# Side-chain swaps in a minibinder against a bacterial UPF0033 domain-containing protein

The target, a bacterial UPF0033 domain-containing protein: METKNLDILGQACPACLLVALREINENRDKLKTGDIEIVIRTDHRDATRTIPDSARAMGYAVDIKRIDTYYEITIGKRK

The starting 86-residue binder: SNMKFRKEGDTYIYEFEDKDGTTIYINFKIHDYEDENGEEKQMIVGWVNENDDPYAWALPGISIEVEITEEMLKEIAIEIFKELQQ

Co-folded model of the target and the binder:
């Protein structure tokens, strides 16, 4: 399994959400098979609502972790 | 073409059947957000899935300066479906 890291520290909405959606589209085939996970680093609290809501609606599993000064959002295949 | 509509929670779902017999779901949610100036804005976020495949692909976000209505969403869904048929 491959991990795609996306650093969007300092990016406000809607840019943070749009970047995340673009990455999901670009990696859709590998996400669906479980060959890739997308890990997003953000310091904007709104992103921890909008990105997981959209990714879950699109069929993916999402995990959110707070790491000191930022959040890590992991998007991958549903079990 | 025949279009079916339903709403699940905050999600507007427009169902179409294409010429090949594929069922196309065009889904919208209205996201409220605060822009860089602290002003409240809205954006339509959309995604498409086909048949019983739960894995969707995202549509480009749509920023709208006027009040977003259900009739607007219906018209947008019809236009997107027409584009998908090209």
């Amino acid at each position: 399994m491959e991990t795609k890291n996306l650093d969007i520290l300092g990016q406000a909405c809607p840019a943070c959400l749009l970047v995340a959606l673009r990455e999901i589209n670009e990696n859709r085939d590998k996400l669906k098979t479980g060959d890739i996970e997308i890990v997003i680093r953000t310091d904007h609290r709104d992103a921890t609502r909008t990105i997981p809501d959209s990714a879950r609606a699109m069929g993916y599993a999402v995990d959110i972790k707070r790491i000191d000064t930022y959040y890590e959002i992991t998007i991958g295949k549903r079990k | 073409s025949n279009m079916k509509f339903r709403k699940e929670g905050d999600t507007y779902i427009y169902e179409f059947e294409d010429k090949d017999g594929t069922t196309i779901y065009i889904n919208f949610k209205i996201h409220d957000y605060e822009d860089e100036n602290g002003e409240e804005k809205q954006m339509i976020v959309g995604w498409v899935n086909e048949n019983d495949d739960p894995y969707a692909w995202a549509l480009p976000g749509i920023s709208i300066e006027v009040e977003i209505t259900e009739e607007m969403l219906k018209e947008i869904a019809i236009e997107i479906f027409k584009e998908l048929q090209q």

The target's site is mostly helical. It offers nonpolar side chains (Pro14, Leu17, Leu21, Ala57, Met58), polar ones (Asn25, Thr50, Ser54) and charges (Arg28, Asp29, Lys32, Asp53, and Arg78 on a loop). The binder meets it mainly with strands.

Each mutant carries swaps in the binder and is compared with the running best, initially the starting design. All structures and outcomes are computed predictions, with nothing measured in a lab.

## Aspartate 35 to glutamate, aspartate 53 to serine

Binder Asp35 has no steady contact, while binder Asp53 forms salt bridges with target Arg28 and Lys32. Will these swaps let the binder engage more strongly?

No, less strongly, by prediction. The mutant has no reliable placement. Losing the salt bridges is the likelier cause, though neither swap is isolated here.

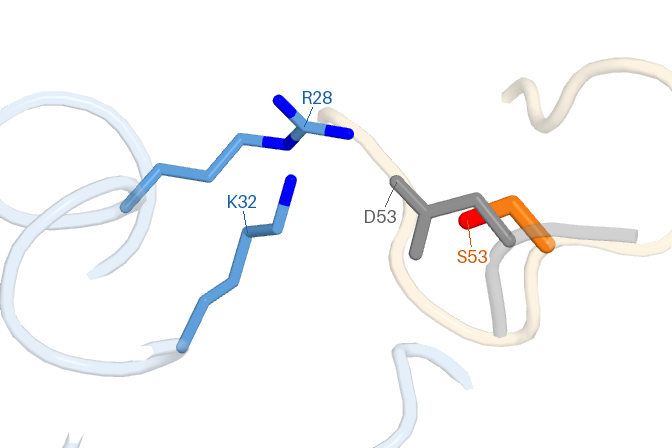
Aspartate 53 to serine, with the old side chain gray, the new one orange, and target Arg28 and Lys32 blue. Dashes in these pictures mark polar contacts in a single prediction; a bond that most other predictions lack is treated as absent in the text.

## Tryptophan 57 to phenylalanine

Trp57 rests against target Arg28. After this swap, does the binder bind more or less avidly?

Less avidly, the prediction suggests. No clear pose emerges, perhaps because the smaller ring covers the arginine less well in this arrangement.

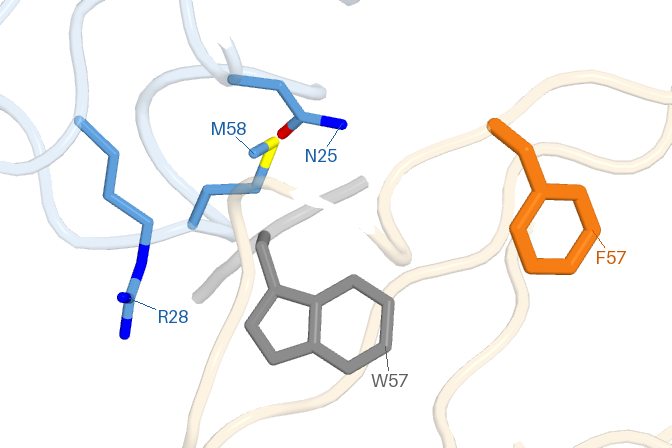
Tryptophan 57 to phenylalanine, laid onto the earlier pose beside target Asn25, Arg28 and Met58.

## Threonine 11 to isoleucine, isoleucine 64 to lysine

Neither original residue steadily touches the target. What is the expected affinity change?

A large increase, making this the running best. Ile11 meets target Ala57, while Lys64 has no steady partner. The pose shifts: binder Lys29 reaches target Asp53, binder Glu34's backbone bonds to target Asp46, and binder Met43 moves from target Leu18 to Leu17. The salt bridge to target Lys32 and a backbone bond to Arg28 disappear. Ile11's nonpolar contact plausibly helps, but the swaps cannot be credited separately.

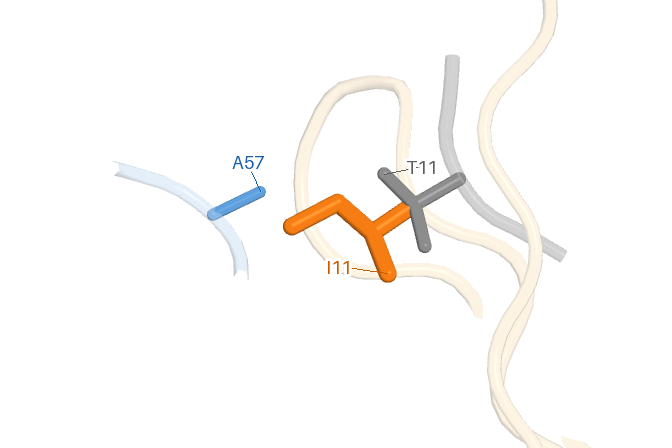
Threonine 11 to isoleucine, with target Ala57.

## Histidine 31 to asparagine, tryptophan 47 to isoleucine

His31 lies against target Thr50 and hydrogen-bonds to Ser54, while Trp47 covers target Ala57 and Met58. Is the predicted effect on affinity positive, negative, or null?

Strongly negative. The smaller replacements keep their packing partners, but the Ser54 bond goes, as does Ile11's contact with target Ala57. Both the missing bond and thinner packing may contribute.

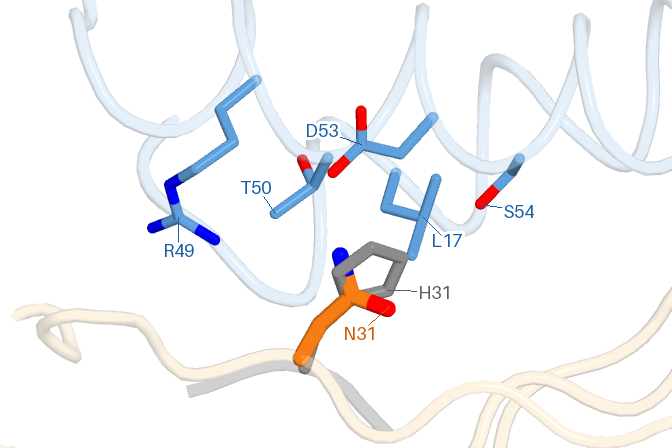
Histidine 31 to asparagine, near target Thr50, Asp53 and Ser54.

## Proline 54 to glutamine, tyrosine 55 to alanine

Pro54 nestles against target Met58, Tyr60 and Arg78, and Tyr55 against target Asn25. Will these swaps strengthen engagement?

No, the modelled binding is far weaker. Gln54 only grazes target Cys13, and Ala55 target Asp46 and Arg49, elsewhere on the site. Removing both rings probably unseats this strand.

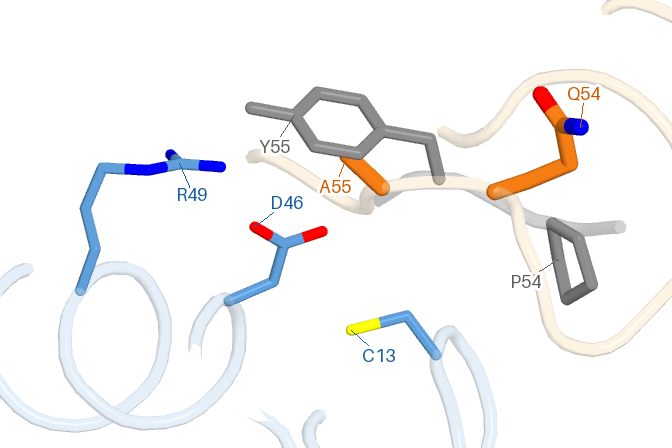
Proline 54 to glutamine and tyrosine 55 to alanine, with the old binder laid onto the new pose near target Cys13, Asp46 and Arg49.

## Aspartate 53 to leucine

Binder Asp53 pairs with target Arg28 but sits near the like-charged target Asp29. Does the mutant bind more or less avidly?

Far less avidly, as computed, with no dependable pose. The salt bridge apparently matters more than relief from the nearby repulsion.

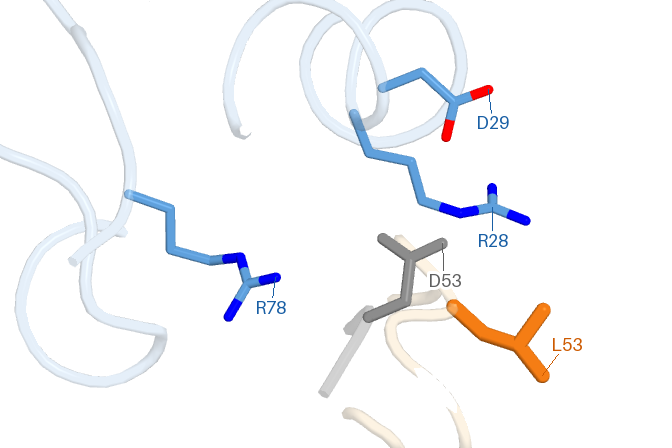
Aspartate 53 to leucine, laid onto the earlier pose beside target Arg28, Asp29 and Arg78.

## Glutamate 36 to lysine

Glu36, on a binder loop, skims target Ala12 and Cys13. What affinity change is expected?

None to speak of, so the running best stays. Lys36 skims the same uncharged residues, which probably have little preference for either charge.

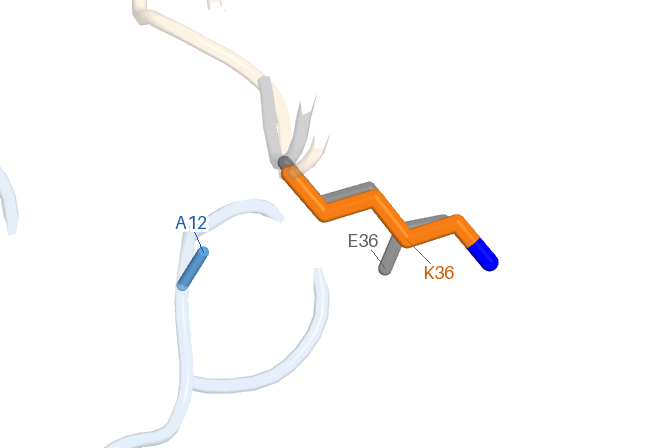
Glutamate 36 to lysine, with target Ala12.

## Histidine 31 to asparagine, aspartate 32 to glycine

His31 engages target Thr50 and Ser54, and Asp32's backbone bonds to target Arg49. Is the computed effect on affinity positive, negative, or null?

Negative. Gly32 keeps the backbone bond, but Asn31 only brushes target Thr50, Asp53 and Ser54. Asparagine again seems a poor substitute for histidine, though glycine may also loosen the strand.

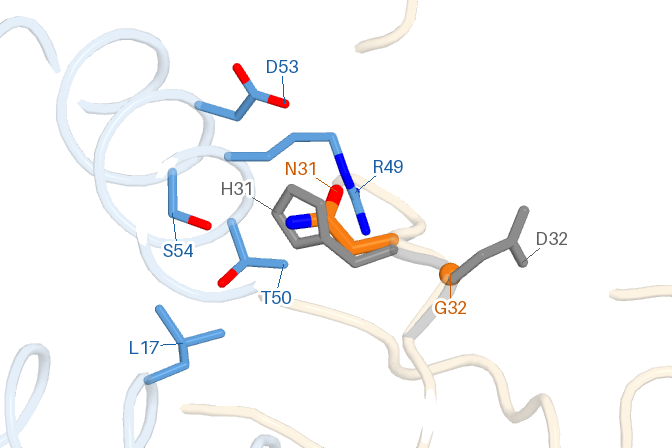
Histidine 31 to asparagine and aspartate 32 to glycine, near target Arg49, Thr50 and Ser54.

## Valine 45 to serine

Val45 lightly touches target Leu17, Leu21 and Ser54. Will serine let the binder engage more strongly?

No, far less strongly in the prediction. Ser45 does hydrogen-bond to target Ser54, and binder Asp53 regains target Lys32, so the contacts alone do not explain the loss. A hydroxyl may be costly beside leucines, and valine generally suits a strand better.

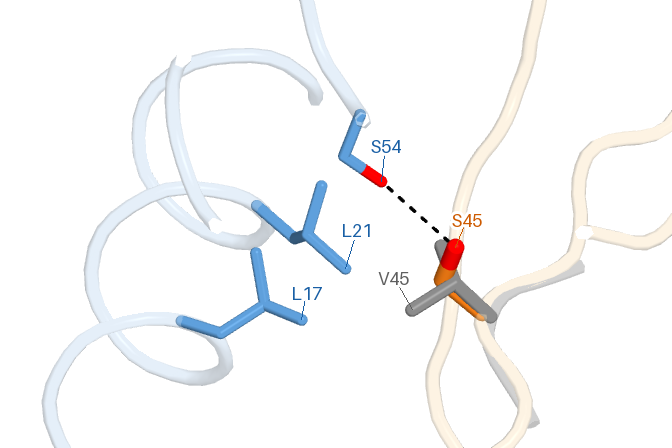
Valine 45 to serine, with target Leu17, Leu21 and Ser54.

## Alanine 56 to asparagine

Ala56 tucks against target Met58, its backbone bonded to target Asn25. After the swap, is binding more or less avid?

Much less avid, the prediction suggests. The mutant finds no convincing pose, probably because a larger, polar side chain fits poorly beside the methionine.

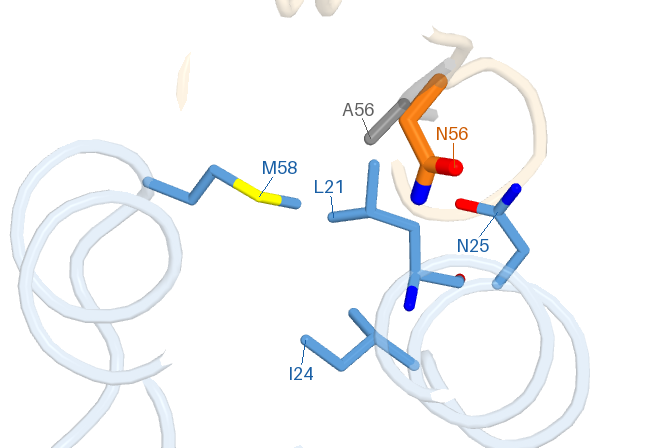
Alanine 56 to asparagine, laid onto the earlier pose among target Leu21, Ile24, Asn25 and Met58.

## Lysine 29 to leucine, histidine 31 to phenylalanine

Lys29 leans on target Asp53, and His31 on target Thr50 and Ser54. What is the expected affinity change?

A large decrease. In a different pose, Leu29 has no steady contact and Phe31 meets target Leu21, Arg22 and Asn25. Two nonpolar replacements seem ill suited to the original polar patch.

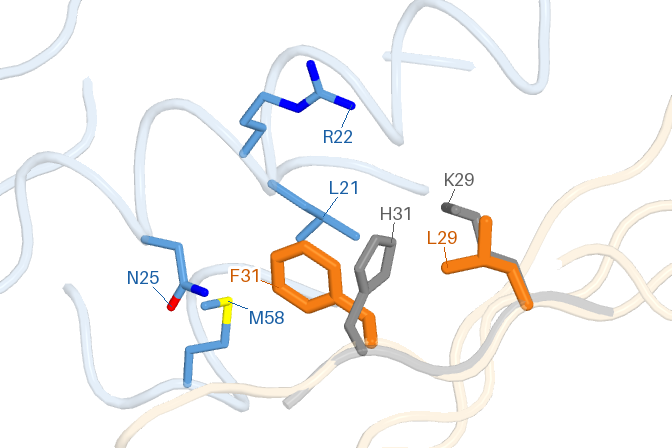
Lysine 29 to leucine and histidine 31 to phenylalanine, with the old binder laid onto the new pose near target Leu21, Arg22 and Asn25.

## Alanine 56 to glycine

Ala56 touches target Met58 and bonds through its backbone to target Asn25. Is glycine's predicted effect on affinity positive, negative, or null?

Negative. Gly56 instead makes backbone bonds to target Arg28 and Met58. Several contacts revert to the starting pattern, and Ile11 leaves target Ala57. Taken with asparagine, this suggests that the position suits a methyl group.

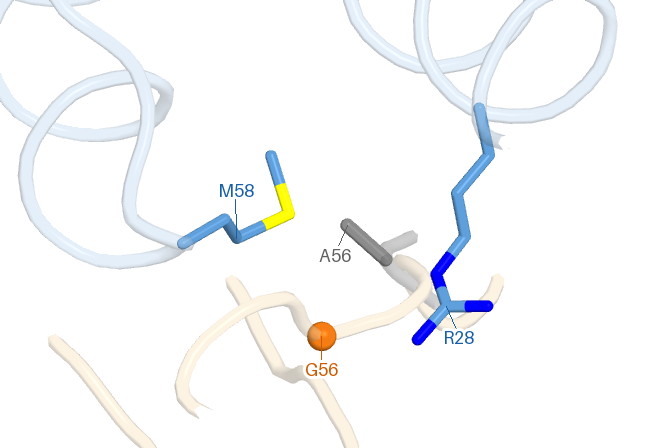
Alanine 56 to glycine, with the old binder laid onto the new pose near target Arg28 and Met58.

## Isoleucine 11 to tyrosine, tryptophan 47 to lysine

Both original residues contact target Ala57, and Trp47 also covers target Met58. Will this mutant engage more strongly?

No, it is predicted to engage far less strongly, and its placement is uncertain. Tyrosine may crowd this nonpolar patch, or lysine may bring it an unpaired charge.

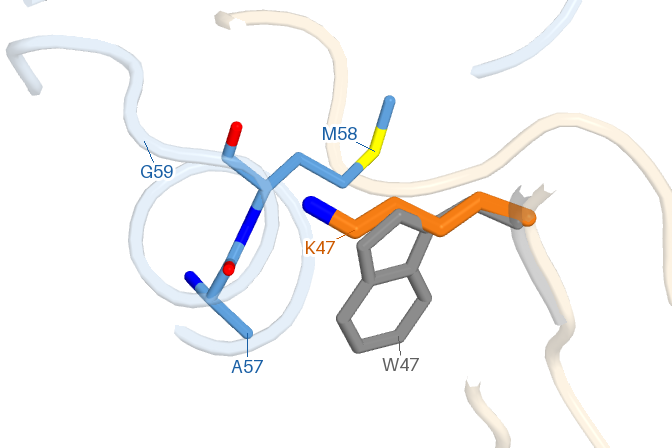
Tryptophan 47 to lysine, laid onto the earlier pose beside target Ala57, Met58 and Gly59.

## Glutamate 36 to aspartate, aspartate 52 to glutamate

Glu36 grazes target Ala12 and Cys13, while Asp52 holds target Arg78 by a salt bridge and a backbone bond. Does the mutant bind more or less avidly?

Far less avidly, as modelled. The pose shifts, Glu52 has no steady partner, and Asp36 takes over target Arg78. Both swaps preserve charge, so side-chain length probably matters at one or both positions.

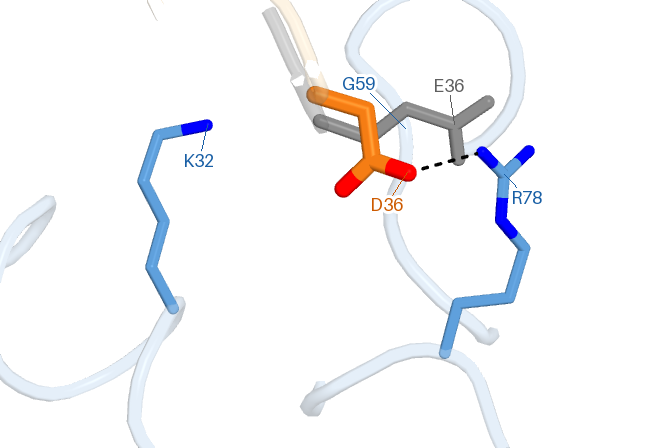
Glutamate 36 to aspartate, with the old binder laid onto the new pose near target Lys32, Gly59 and Arg78.

## Tryptophan 57 to phenylalanine, alongside Ile11 and Lys64

In the running best, Trp57 only brushes target Leu21. What affinity change is expected?

An increase, and this mutant becomes the running best. Phe57 also brushes target Leu21, which binder Ala56 now presses against. The same swap hurts the starting design, where tryptophan rests on target Arg28. Without that role, a smaller ring may let the strand settle closer.

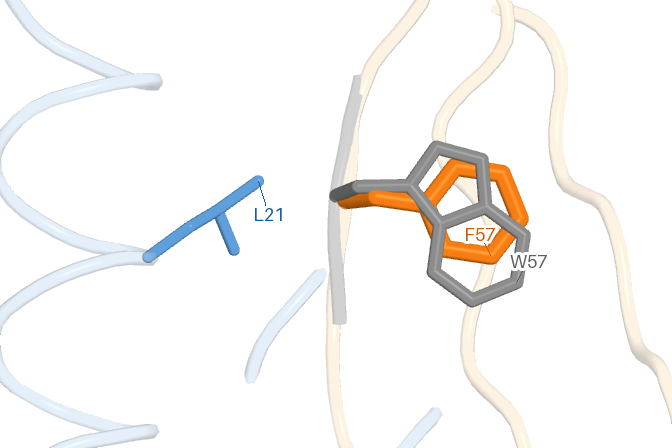
Tryptophan 57 to phenylalanine, with target Leu21.

## Proline 54 to isoleucine

Pro54 now contacts target Tyr60 and Arg78, its backbone bonded to target Arg28. Is the predicted effect on affinity positive, negative, or null?

Positive, so the swap joins the running best. Ile54 lies against target Met58 and Arg78, and binder Asp52 gains a salt bridge to that arginine, although binder Tyr55 leaves target Arg28. The branched nonpolar side chain probably fits the methionine better.

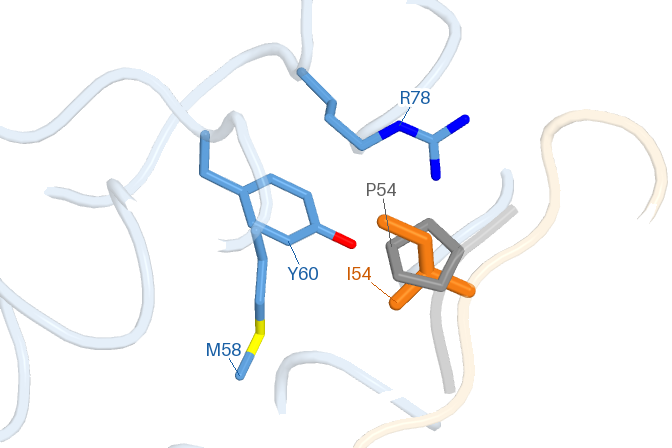
Proline 54 to isoleucine, with target Met58, Tyr60 and Arg78.

## Aspartate 35 to glutamate

Asp35 makes glancing contact with target Cys13. Will glutamate let the binder engage more strongly?

No, about as strongly by prediction, and the swap is not kept. Glu35 makes the same faint contact. This fits the idea that serine 53 causes the loss in the first mutant, although the backgrounds differ.

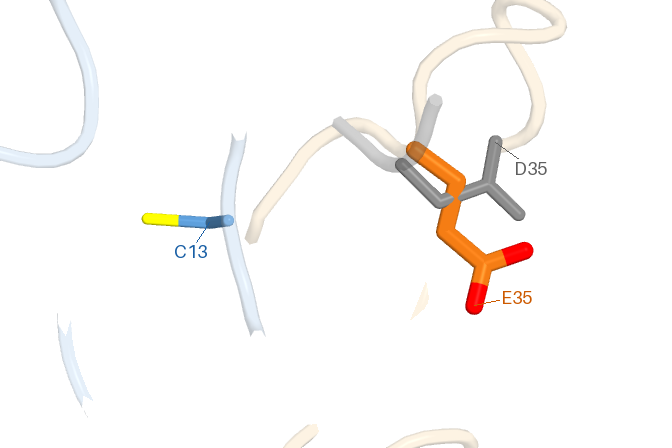
Aspartate 35 to glutamate, with target Cys13.

## What this target wants from a binder

The overall best carries Ile11, Ile54, Phe57 and Lys64. It ranks far above the start, with a confidently predicted interface.

Its sequence: SNMKFRKEGDIYIYEFEDKDGTTIYINFKIHDYEDENGEEKQMIVGWVNENDDIYAFALPGISKEVEITEEMLKEIAIEIFKELQQ

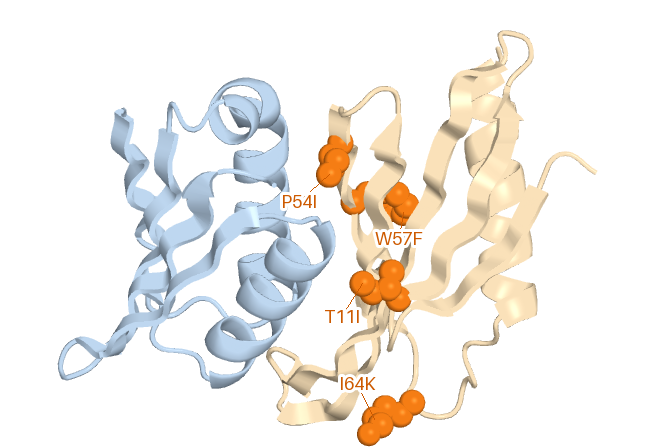
The final complex, with the target pale blue, the binder pale orange and the side chains that differ from the start as orange spheres.

The predictions favor nonpolar cover for target Leu21, Ala57 and Met58: isoleucine at binder positions 11 and 54, tryptophan at 47 and a small alanine at 56. They also favor valine at 45 and, once position 57 no longer rests on target Arg28, phenylalanine there.

Around this core, they favor binder His31 at target Thr50 and Ser54, binder Asp52 at target Arg78 and Lys32, and binder Asp53 at target Arg28. The evidence for positions 11, 31, 47 and 52 comes only from paired swaps. Backbone bonds from binder Asp32 and Glu34, and packing by binder Lys29, Tyr33, Met43, Tyr55 and Pro60, complete the interface, while peripheral positions 35 and 36 tolerate the single swaps tried.

The predictions disfavor polar side chains in the nonpolar core, removal of the acid facing target Arg28, and either enlarging or deleting the methyl group at binder position 56.